A review of minibinder mutations against ribonuclease P protein

The target is the protein component of ribonuclease P, the enzyme that trims the 5′ ends of precursor tRNAs, from Propionibacteriales.

Target sequence, possibly one domain of the protein: MLPGPRRLKRPSDFGTTVRRGSRAATPTVVVHVGRSNLQDPPEFTRVGFVVSKKVGNAVTRNRVKRRLRHLASDLASPFVTDVVVRALPAAASEPQRLGDDLRDAWSRAFTKAASC

The site spans helices, strands and loops, and mixes nonpolar side chains with many arginines and lysines. The binder is a 66-residue, three-helix minibinder that meets it mainly through its third helix and an acidic tail.

Starting binder sequence: SREIRNEIRSVLAAIDRLARSAVGKRNAQEVIQMLENAESYEDLEIALLIAYGFLNRLEDGEDDDQ

Predicted starting complex, target first:
Amino acid sequence: MLPGPRRLKRPSDFGTTVRRGSRAATPTVVVHVGRSNLQDPPEFTRVGFVVSKKVGNAVTRNRVKRRLRHLASDLASPFVTDVVVRALPAAASEPQRLGDDLRDAWSRAFTKAASC
Amino acid sequence: SREIRNEIRSVLAAIDRLARSAVGKRNAQEVIQMLENAESYEDLEIALLIAYGFLNRLEDGEDDDQ
Repeated sequence: MLPGPRRLKRPSDFGTTVRRGSRAATPTVVVHVGRSNLQDPPEFTRVGFVVSKKVGNAVTRNRVKRRLRHLASDLASPFVTDVVVRALPAAASEPQRLGDDLRDAWSRAFTKAASC
Repeated sequence: SREIRNEIRSVLAAIDRLARSAVGKRNAQEVIQMLENAESYEDLEIALLIAYGFLNRLEDGEDDDQ
């Protein structure tokens, strides 16, 4: 049984994932998935979250982040890498879409990353 | 633009307020370097995205978490 994802913590690792990773977008979220052949891979897939002020006030941002973290904990990682999940403003206004959108963006981004 | 510079200043001020540990301050310096080294609008937008990711962690109390 694979453990749930760990949290991505360092700004440089966020940067590498966003700049060099594969991206997939939906109306509510964007997912960036790091390359399948990282030079110094983590022991487990790590996930970082980004919720800017465009999503809402601090209470709203925290709620959206917690929801995305919960949803991401159920998703399988086909290979070990880093993942960045970015909320779009619709993540707050259409929260009922988050589960399906995250699954879709996650799957598409991992598929793209596997072919790199 | 002036709006993005104001947003950057606001995010960095919040990070400075919340990053208290040695680890948090080092991560804050990395974010500052990314913003200062941005050579294009795209680089700047990515650096700002990273700054928010770090700020979001600080808002959860994860200042010294490596």

All structures and outcomes here are computed predictions, plausible but not confirmed by measurement. Each trial mutates the binder and is compared with the running best, which at first is the starting design.

Trial 1. Leucine 35, a second-helix residue with no lasting target contact, is mutated to phenylalanine. The modelled interface improves, and Phe35 is carried forward. It makes no lasting contact either, so the contacts do not explain the gain; the larger ring may help the binder's own helices fit together.

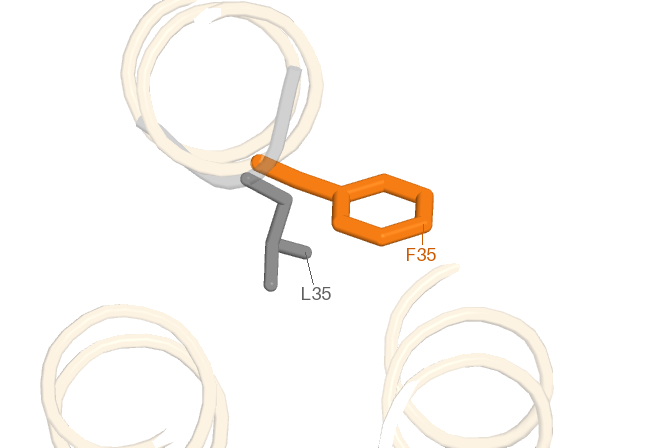
Leucine 35 to phenylalanine, with the old side chain gray and the new one orange; target residues, blue in close-ups, are too distant to appear here. Here and below, any dashes link polar atoms that lie close in one sampled model; a bond that most other predictions lack is treated as absent in the text.

Trial 2. Two mutations come together, arginine 26 to glycine and aspartate 60 to leucine. Arg26, in the second helix, has no regular target partner, while Asp60, in the third, forms salt bridges with the target's Lys65 and Arg69. The modelled interaction gets much weaker, and neither is kept. Leu60 lies against target Asn62, and the binder shifts, losing contacts with target Val18, Ser52 and Lys53. Lost charge pairing is a likely cause, though glycine may also loosen its helix.

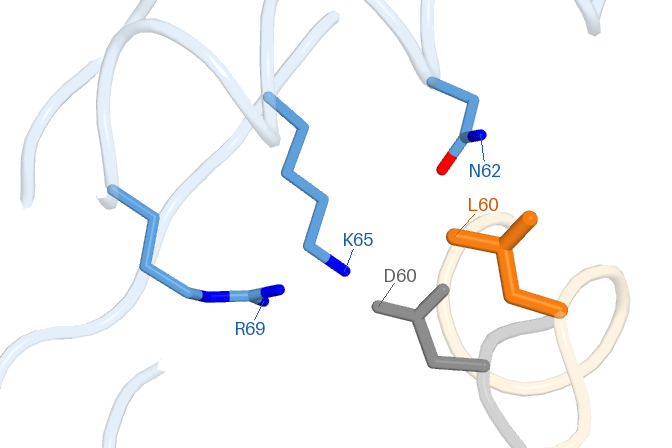
Aspartate 60 to leucine, with target Asn62, Lys65 and Arg69.

Trial 3. Isoleucine 50, which rests in the third helix against the target's Pro11, Phe14 and Gly15, becomes threonine. This is predicted to boost binding, and Thr50 joins the running best. It still touches Pro11 and Phe14, while binder Ile46 takes over Gly15 and a few other nonpolar contacts lapse. The smaller branched side chain may let the helix settle more comfortably against the target.

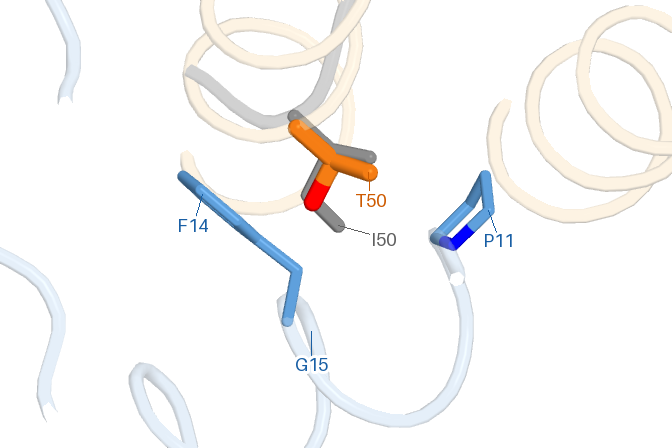
Isoleucine 50 to threonine, beside target Pro11, Phe14 and Gly15.

Trial 4. In the first helix, serine 10, which has no consistent contact with the target, changes to aspartate. Predicted binding stays about level, so serine remains. Asp10 finds no partner either, and a new salt bridge between binder Glu42 and target Arg19 brings no evident benefit. Extra negative charge alone seems insufficient, even against so basic a target.

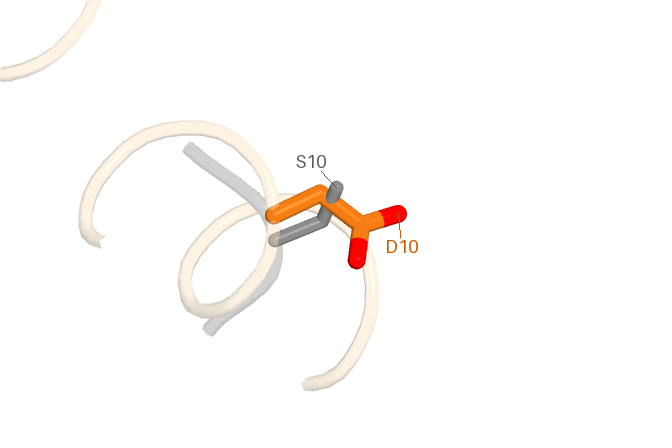
Serine 10 to aspartate, with no target residue near enough to draw.

Trial 5. Glutamate 7 to aspartate is paired with arginine 57 to aspartate. Glu7, in the first helix, touches target Lys53; Arg57, in the third, lies along target Lys9, hydrogen-bonds to its backbone and sits near the like-charged target Arg7. The modelled interface deteriorates, and the pair is dropped. Asp57 gains a salt bridge with Arg7 but gives up Lys9, Asp7 hardly reaches Lys53, and binder Glu59 loses its bridge to target Arg61. These losses probably outweigh the relief of charge repulsion.

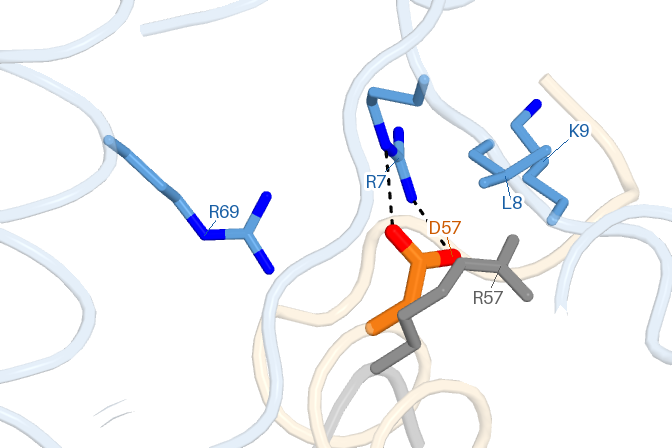
Arginine 57 to aspartate, with target Arg7, Leu8, Lys9 and Arg69.

Trial 6. Isoleucine 46, sitting in the third helix against target Gly15 and Arg19, is mutated to glutamine. The mutation is predicted to diminish binding sharply, and isoleucine stays. Gln46 touches target Gly15 and Val18 and hydrogen-bonds to Arg19, but the binder moves, and its Glu30 loses a salt bridge with target Arg10. A compact nonpolar side chain may seat this helix better than a flexible polar one.

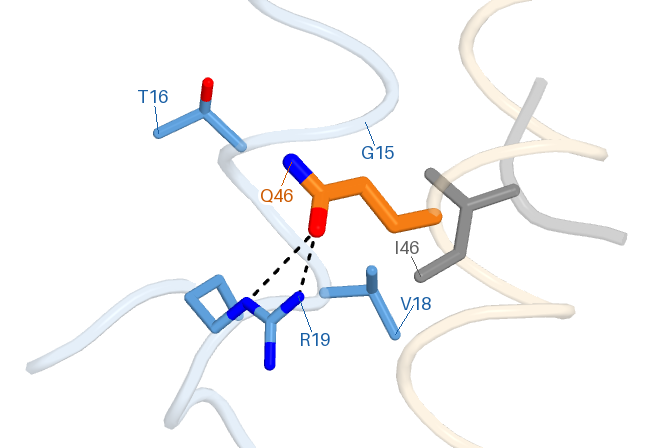
Isoleucine 46 to glutamine, near target Gly15, Thr16, Val18 and Arg19.

Trial 7. In the tail, aspartate 65, which leans on target Lys9, becomes tryptophan. The modelled interaction gets far weaker, leaving the running best unchanged. Trp65 spreads over target Leu8, Lys9, Arg10 and Phe14 and hydrogen-bonds to the backbone of the first two, while binder Glu30 loses its bridge to Arg10. The added contacts may not repay that disruption and the removal of an acid beside a basic loop.

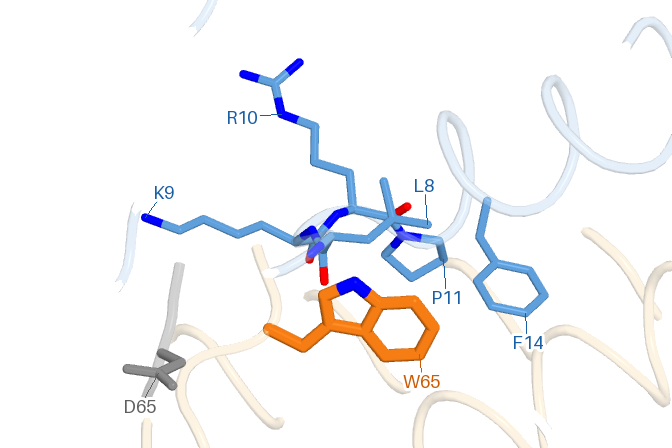
Aspartate 65 to tryptophan, with the old binder overlaid on the new pose, beside target Leu8, Lys9, Arg10 and Phe14.

Trial 8. Glutamate 30 changes to asparagine. From the second helix, Glu30 pairs with target Arg10, touches Pro11 and hydrogen-bonds to the backbone of Ser12. The result is a weaker modelled interaction, and glutamate is retained. Asn30 keeps only the Pro11 contact, presumably because it lacks both the charge and the reach for the others.

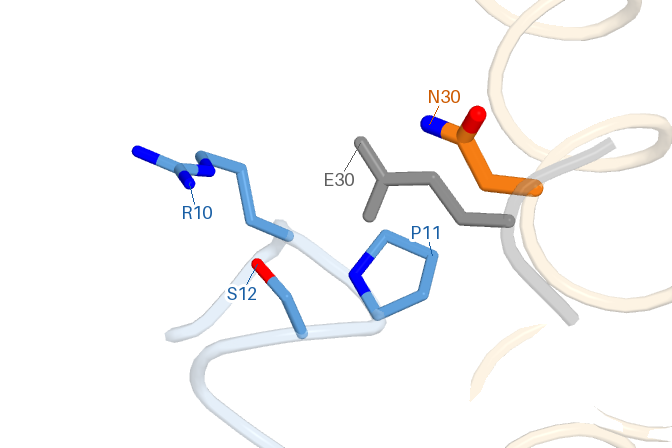
Glutamate 30 to asparagine, with target Arg10, Pro11 and Ser12.

Trial 9. Tyrosine 52, a third-helix residue that touches target Ser52, is mutated to phenylalanine. The modelled interface holds about steady, and the mutation is not adopted. Phe52 meets target Ser52 and Lys53, which suggests that the tyrosine hydroxyl contributes little here.

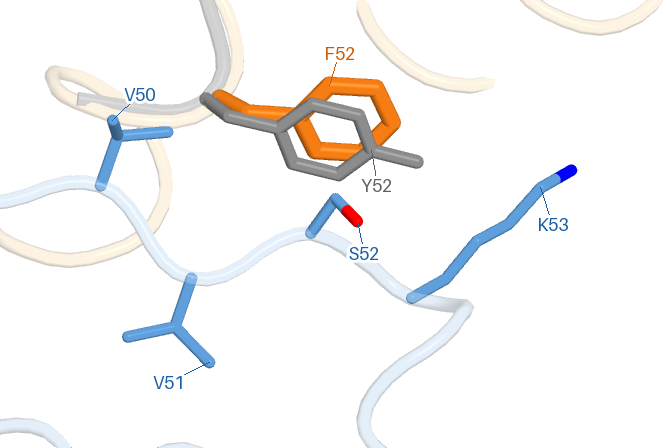
Tyrosine 52 to phenylalanine, alongside target Val50, Val51, Ser52 and Lys53.

Trial 10. The binder's terminal residue, glutamine 66, only grazes target Lys9 and is changed to lysine. Little changes in predicted binding, so glutamine stays. Lys66 hydrogen-bonds to Lys9 through its own backbone, an interaction that needs no particular side chain.

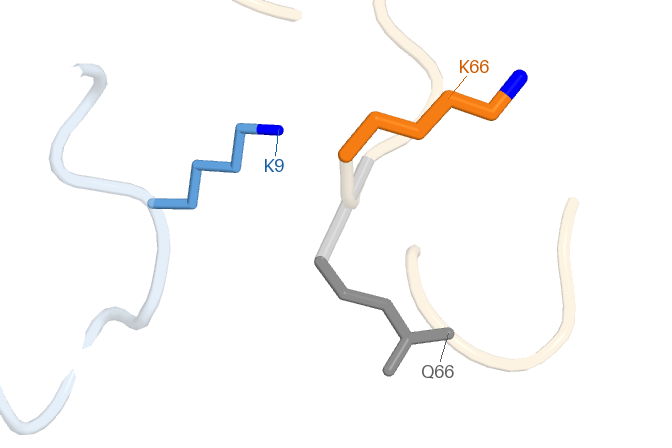
Glutamine 66 to lysine near target Lys9, with the old binder overlaid on the new pose.

Trial 11. Aspartate 60, the salt-bridge partner of target Lys65 and Arg69, becomes tryptophan. This is predicted to diminish binding and is not kept. Trp60 rests against target Asn62 and Arg66 but cannot pair with their charged neighbours. With no second mutation involved, the result supports the inference from trial 2 that negative charge matters here.

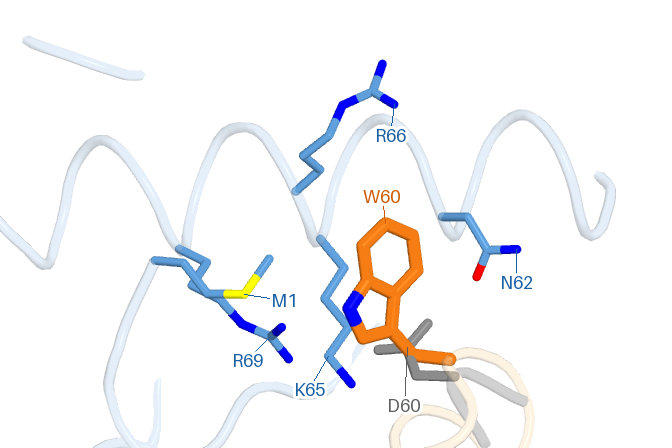
Aspartate 60 to tryptophan, among target Asn62, Lys65, Arg66 and Arg69.

Trial 12. Glutamine 66, with its glancing contact to target Lys9, is mutated to aspartate. The modelled interaction is about as strong as before, and the running best stands. Asp66 only brushes target Lys9 and Arg10. Since neither charge makes a clear difference, this side chain is probably mostly in solvent.

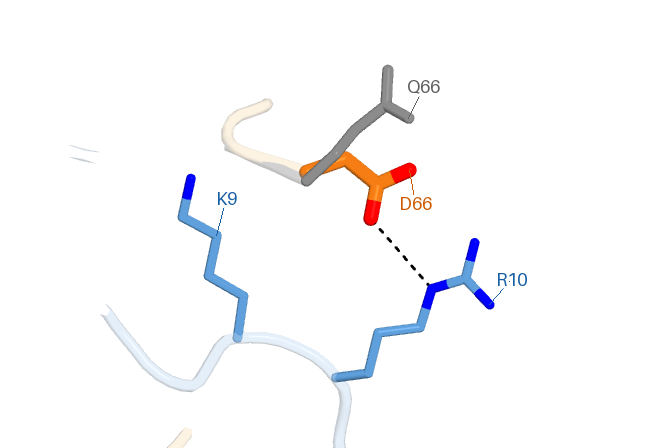
Glutamine 66 to aspartate, with target Lys9 and Arg10.

Trial 13. Glutamate 7 to aspartate is combined with glutamate 62 to valine. Glu7 lies against target Lys53, and Glu62, in the tail, forms a salt bridge with target Arg7. The modelled interface deteriorates markedly, and both are discarded. Neither new residue holds a target contact, although binder Ser10 picks up a hydrogen bond to Lys53. Losing the Arg7 bridge plausibly hurts, but its share cannot be separated from that of shortening Glu7.

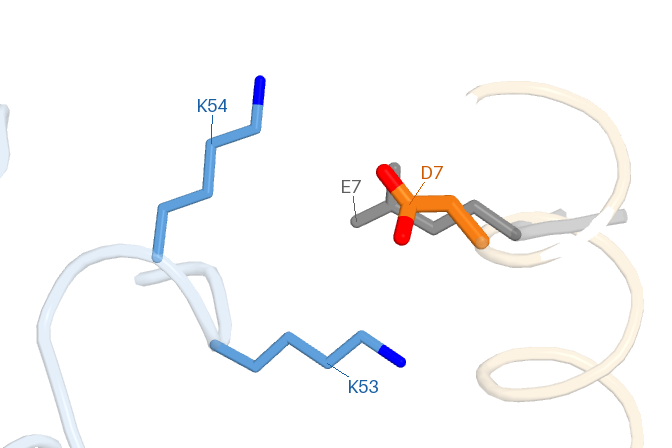
Glutamate 7 to aspartate, near target Lys53 and Lys54.

Trial 14. Glycine 53, in the third helix and just within reach of target Phe14, Phe49 and Val50, becomes valine. A much weaker modelled interaction follows, so glycine remains. Val53 touches target Phe14 and Val84, but the binder is displaced, and its Asn56 loses hydrogen bonds with target Val51 and Lys65. Valine branches close to the backbone, which may crowd the interface and also suits helices poorly.

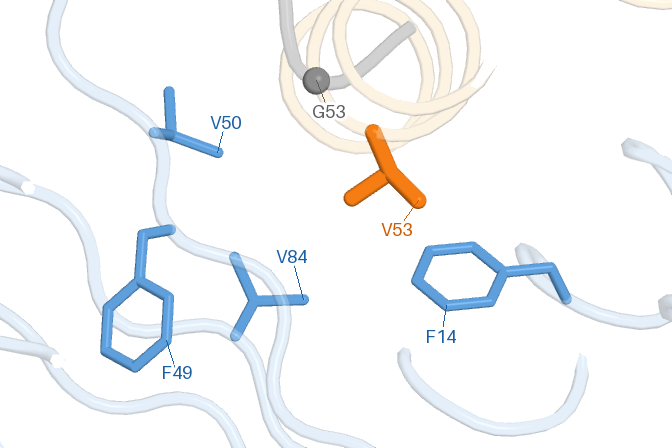
Glycine 53 to valine, with target Phe14, Phe49, Val50 and Val84.

Trial 15. Glycine 53, still only skimming target Phe14, Phe49 and Val50, is changed to histidine. Predicted binding is essentially unchanged, and the mutation is set aside. His53 touches target Phe14 and Gly48 and hydrogen-bonds to the backbone of Leu8 and Phe49, while binder Glu30 loses its bond to the target's Ser12 backbone. A flat ring apparently fits, though the cost of burying polar atoms may cancel the gain.

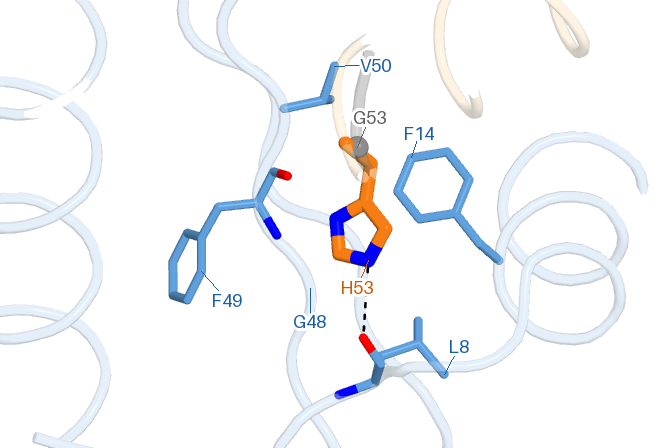
Glycine 53 to histidine, among target Leu8, Phe14, Gly48, Phe49 and Val50.

Trial 16. Asparagine 27 to tyrosine comes with glycine 53 to phenylalanine. Asn27, in the second helix, touches target Pro11, and Gly53 has only its faint contacts with target Phe14, Phe49 and Val50. The modelled interface improves, and both mutations are carried forward. Tyr27 covers target Arg10 and Pro11, while Phe53 nestles among target Leu8, Lys9, Phe14, Gly48 and Val50. Filling this largely nonpolar pocket is a plausible benefit, but either mutation, or both, could account for the gain.

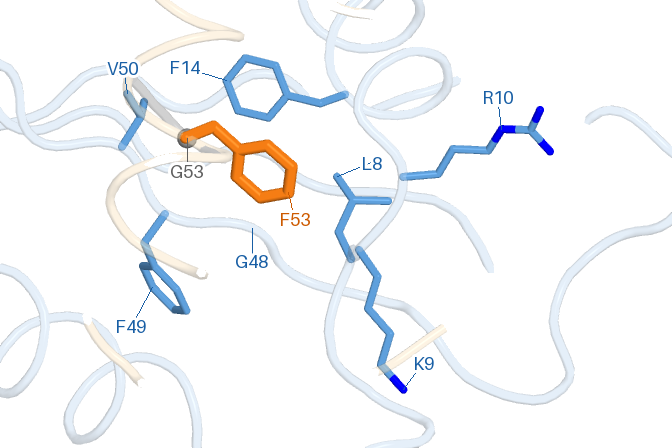
Glycine 53 to phenylalanine, with target Leu8, Lys9, Phe14, Gly48 and Val50.

Trial 17. Phenylalanine 53, in contact with target Leu8, Lys9, Phe14, Gly48 and Val50, is mutated to valine. This is predicted to diminish binding greatly, and phenylalanine stays. Val53 reaches only Phe14 and Val50, and binder Glu7 and Glu30 lose contacts too. Because valine also fares badly against glycine, its shape is probably at fault as well as its short reach.

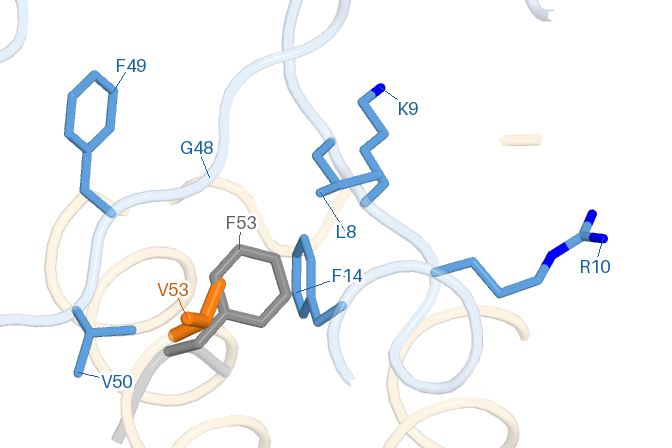
Phenylalanine 53 to valine, beside target Leu8, Lys9, Phe14, Gly48 and Val50.

Trial 18. Phenylalanine 53, in the same pocket around target Phe14 and Val50, becomes arginine. The modelled interaction gets far weaker, and the mutation is rejected. Arg53 touches only Phe14, and binder Tyr27 and Glu30 no longer lie against target Arg10. A flexible, positively charged side chain likely suits neither the nonpolar pocket nor its basic rim.

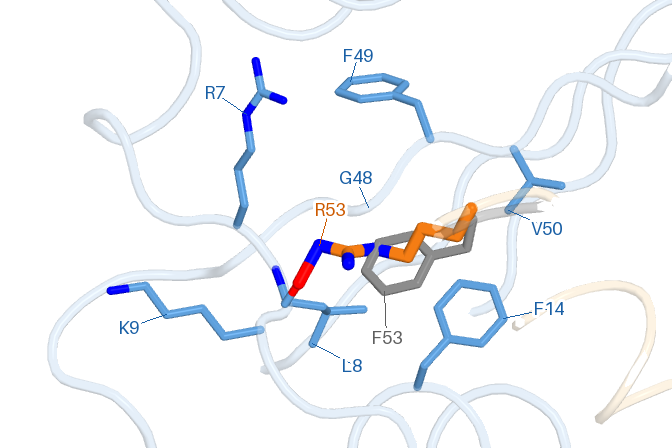
Phenylalanine 53 to arginine, with target Arg7, Leu8, Lys9, Phe14 and Val50.

The best design overall comes from trial 16 and carries leucine 35 to phenylalanine, isoleucine 50 to threonine, asparagine 27 to tyrosine and glycine 53 to phenylalanine. Its modelled interface is much improved over the start and is predicted with confidence.

Final binder sequence: SREIRNEIRSVLAAIDRLARSAVGKRYAQEVIQMFENAESYEDLEIALLTAYFFLNRLEDGEDDDQ

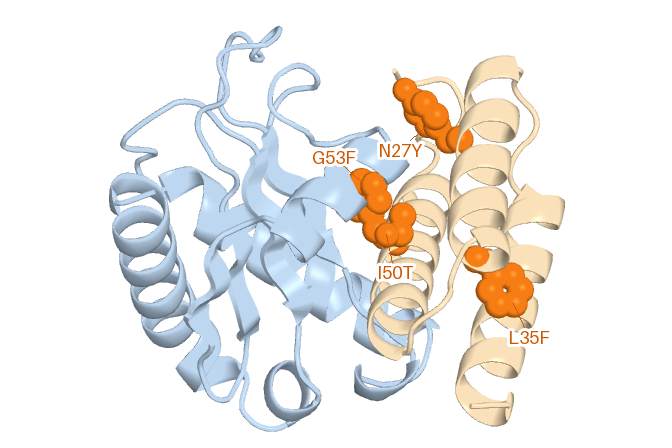
The whole final complex, with the target pale blue, the binder pale orange and the side chains that differ from the start as orange spheres.

The predictions favor a binder that lays a helix across the target's Pro11, Phe14 and Val50 and surrounds that patch with well-placed acids. At the centre, they favor a flat nonpolar ring at binder position 53, threonine over isoleucine at 50, and isoleucine over glutamine at 46. Tyr27 adds cover over target Arg10 and Pro11, though its benefit is not separated from that of Phe53, and Phe35 appears to help indirectly.

Around the rim, the clearest predicted needs are Glu30 for target Arg10 and Ser12, and Asp60 for target Lys65 and Arg69. Binder Glu7, Arg57 and Glu62 look worth keeping, although they are changed only in pairs. Binder Asp43, Asn56 and Glu59 make polar contacts whose value is untested, while positions 10, 52 and 66 tolerate the mutations tried. The predictions disfavor valine or arginine at 53, and trading the acids at 30, 60 or 65 for the uncharged side chains tried, even when a replacement touches more of the target.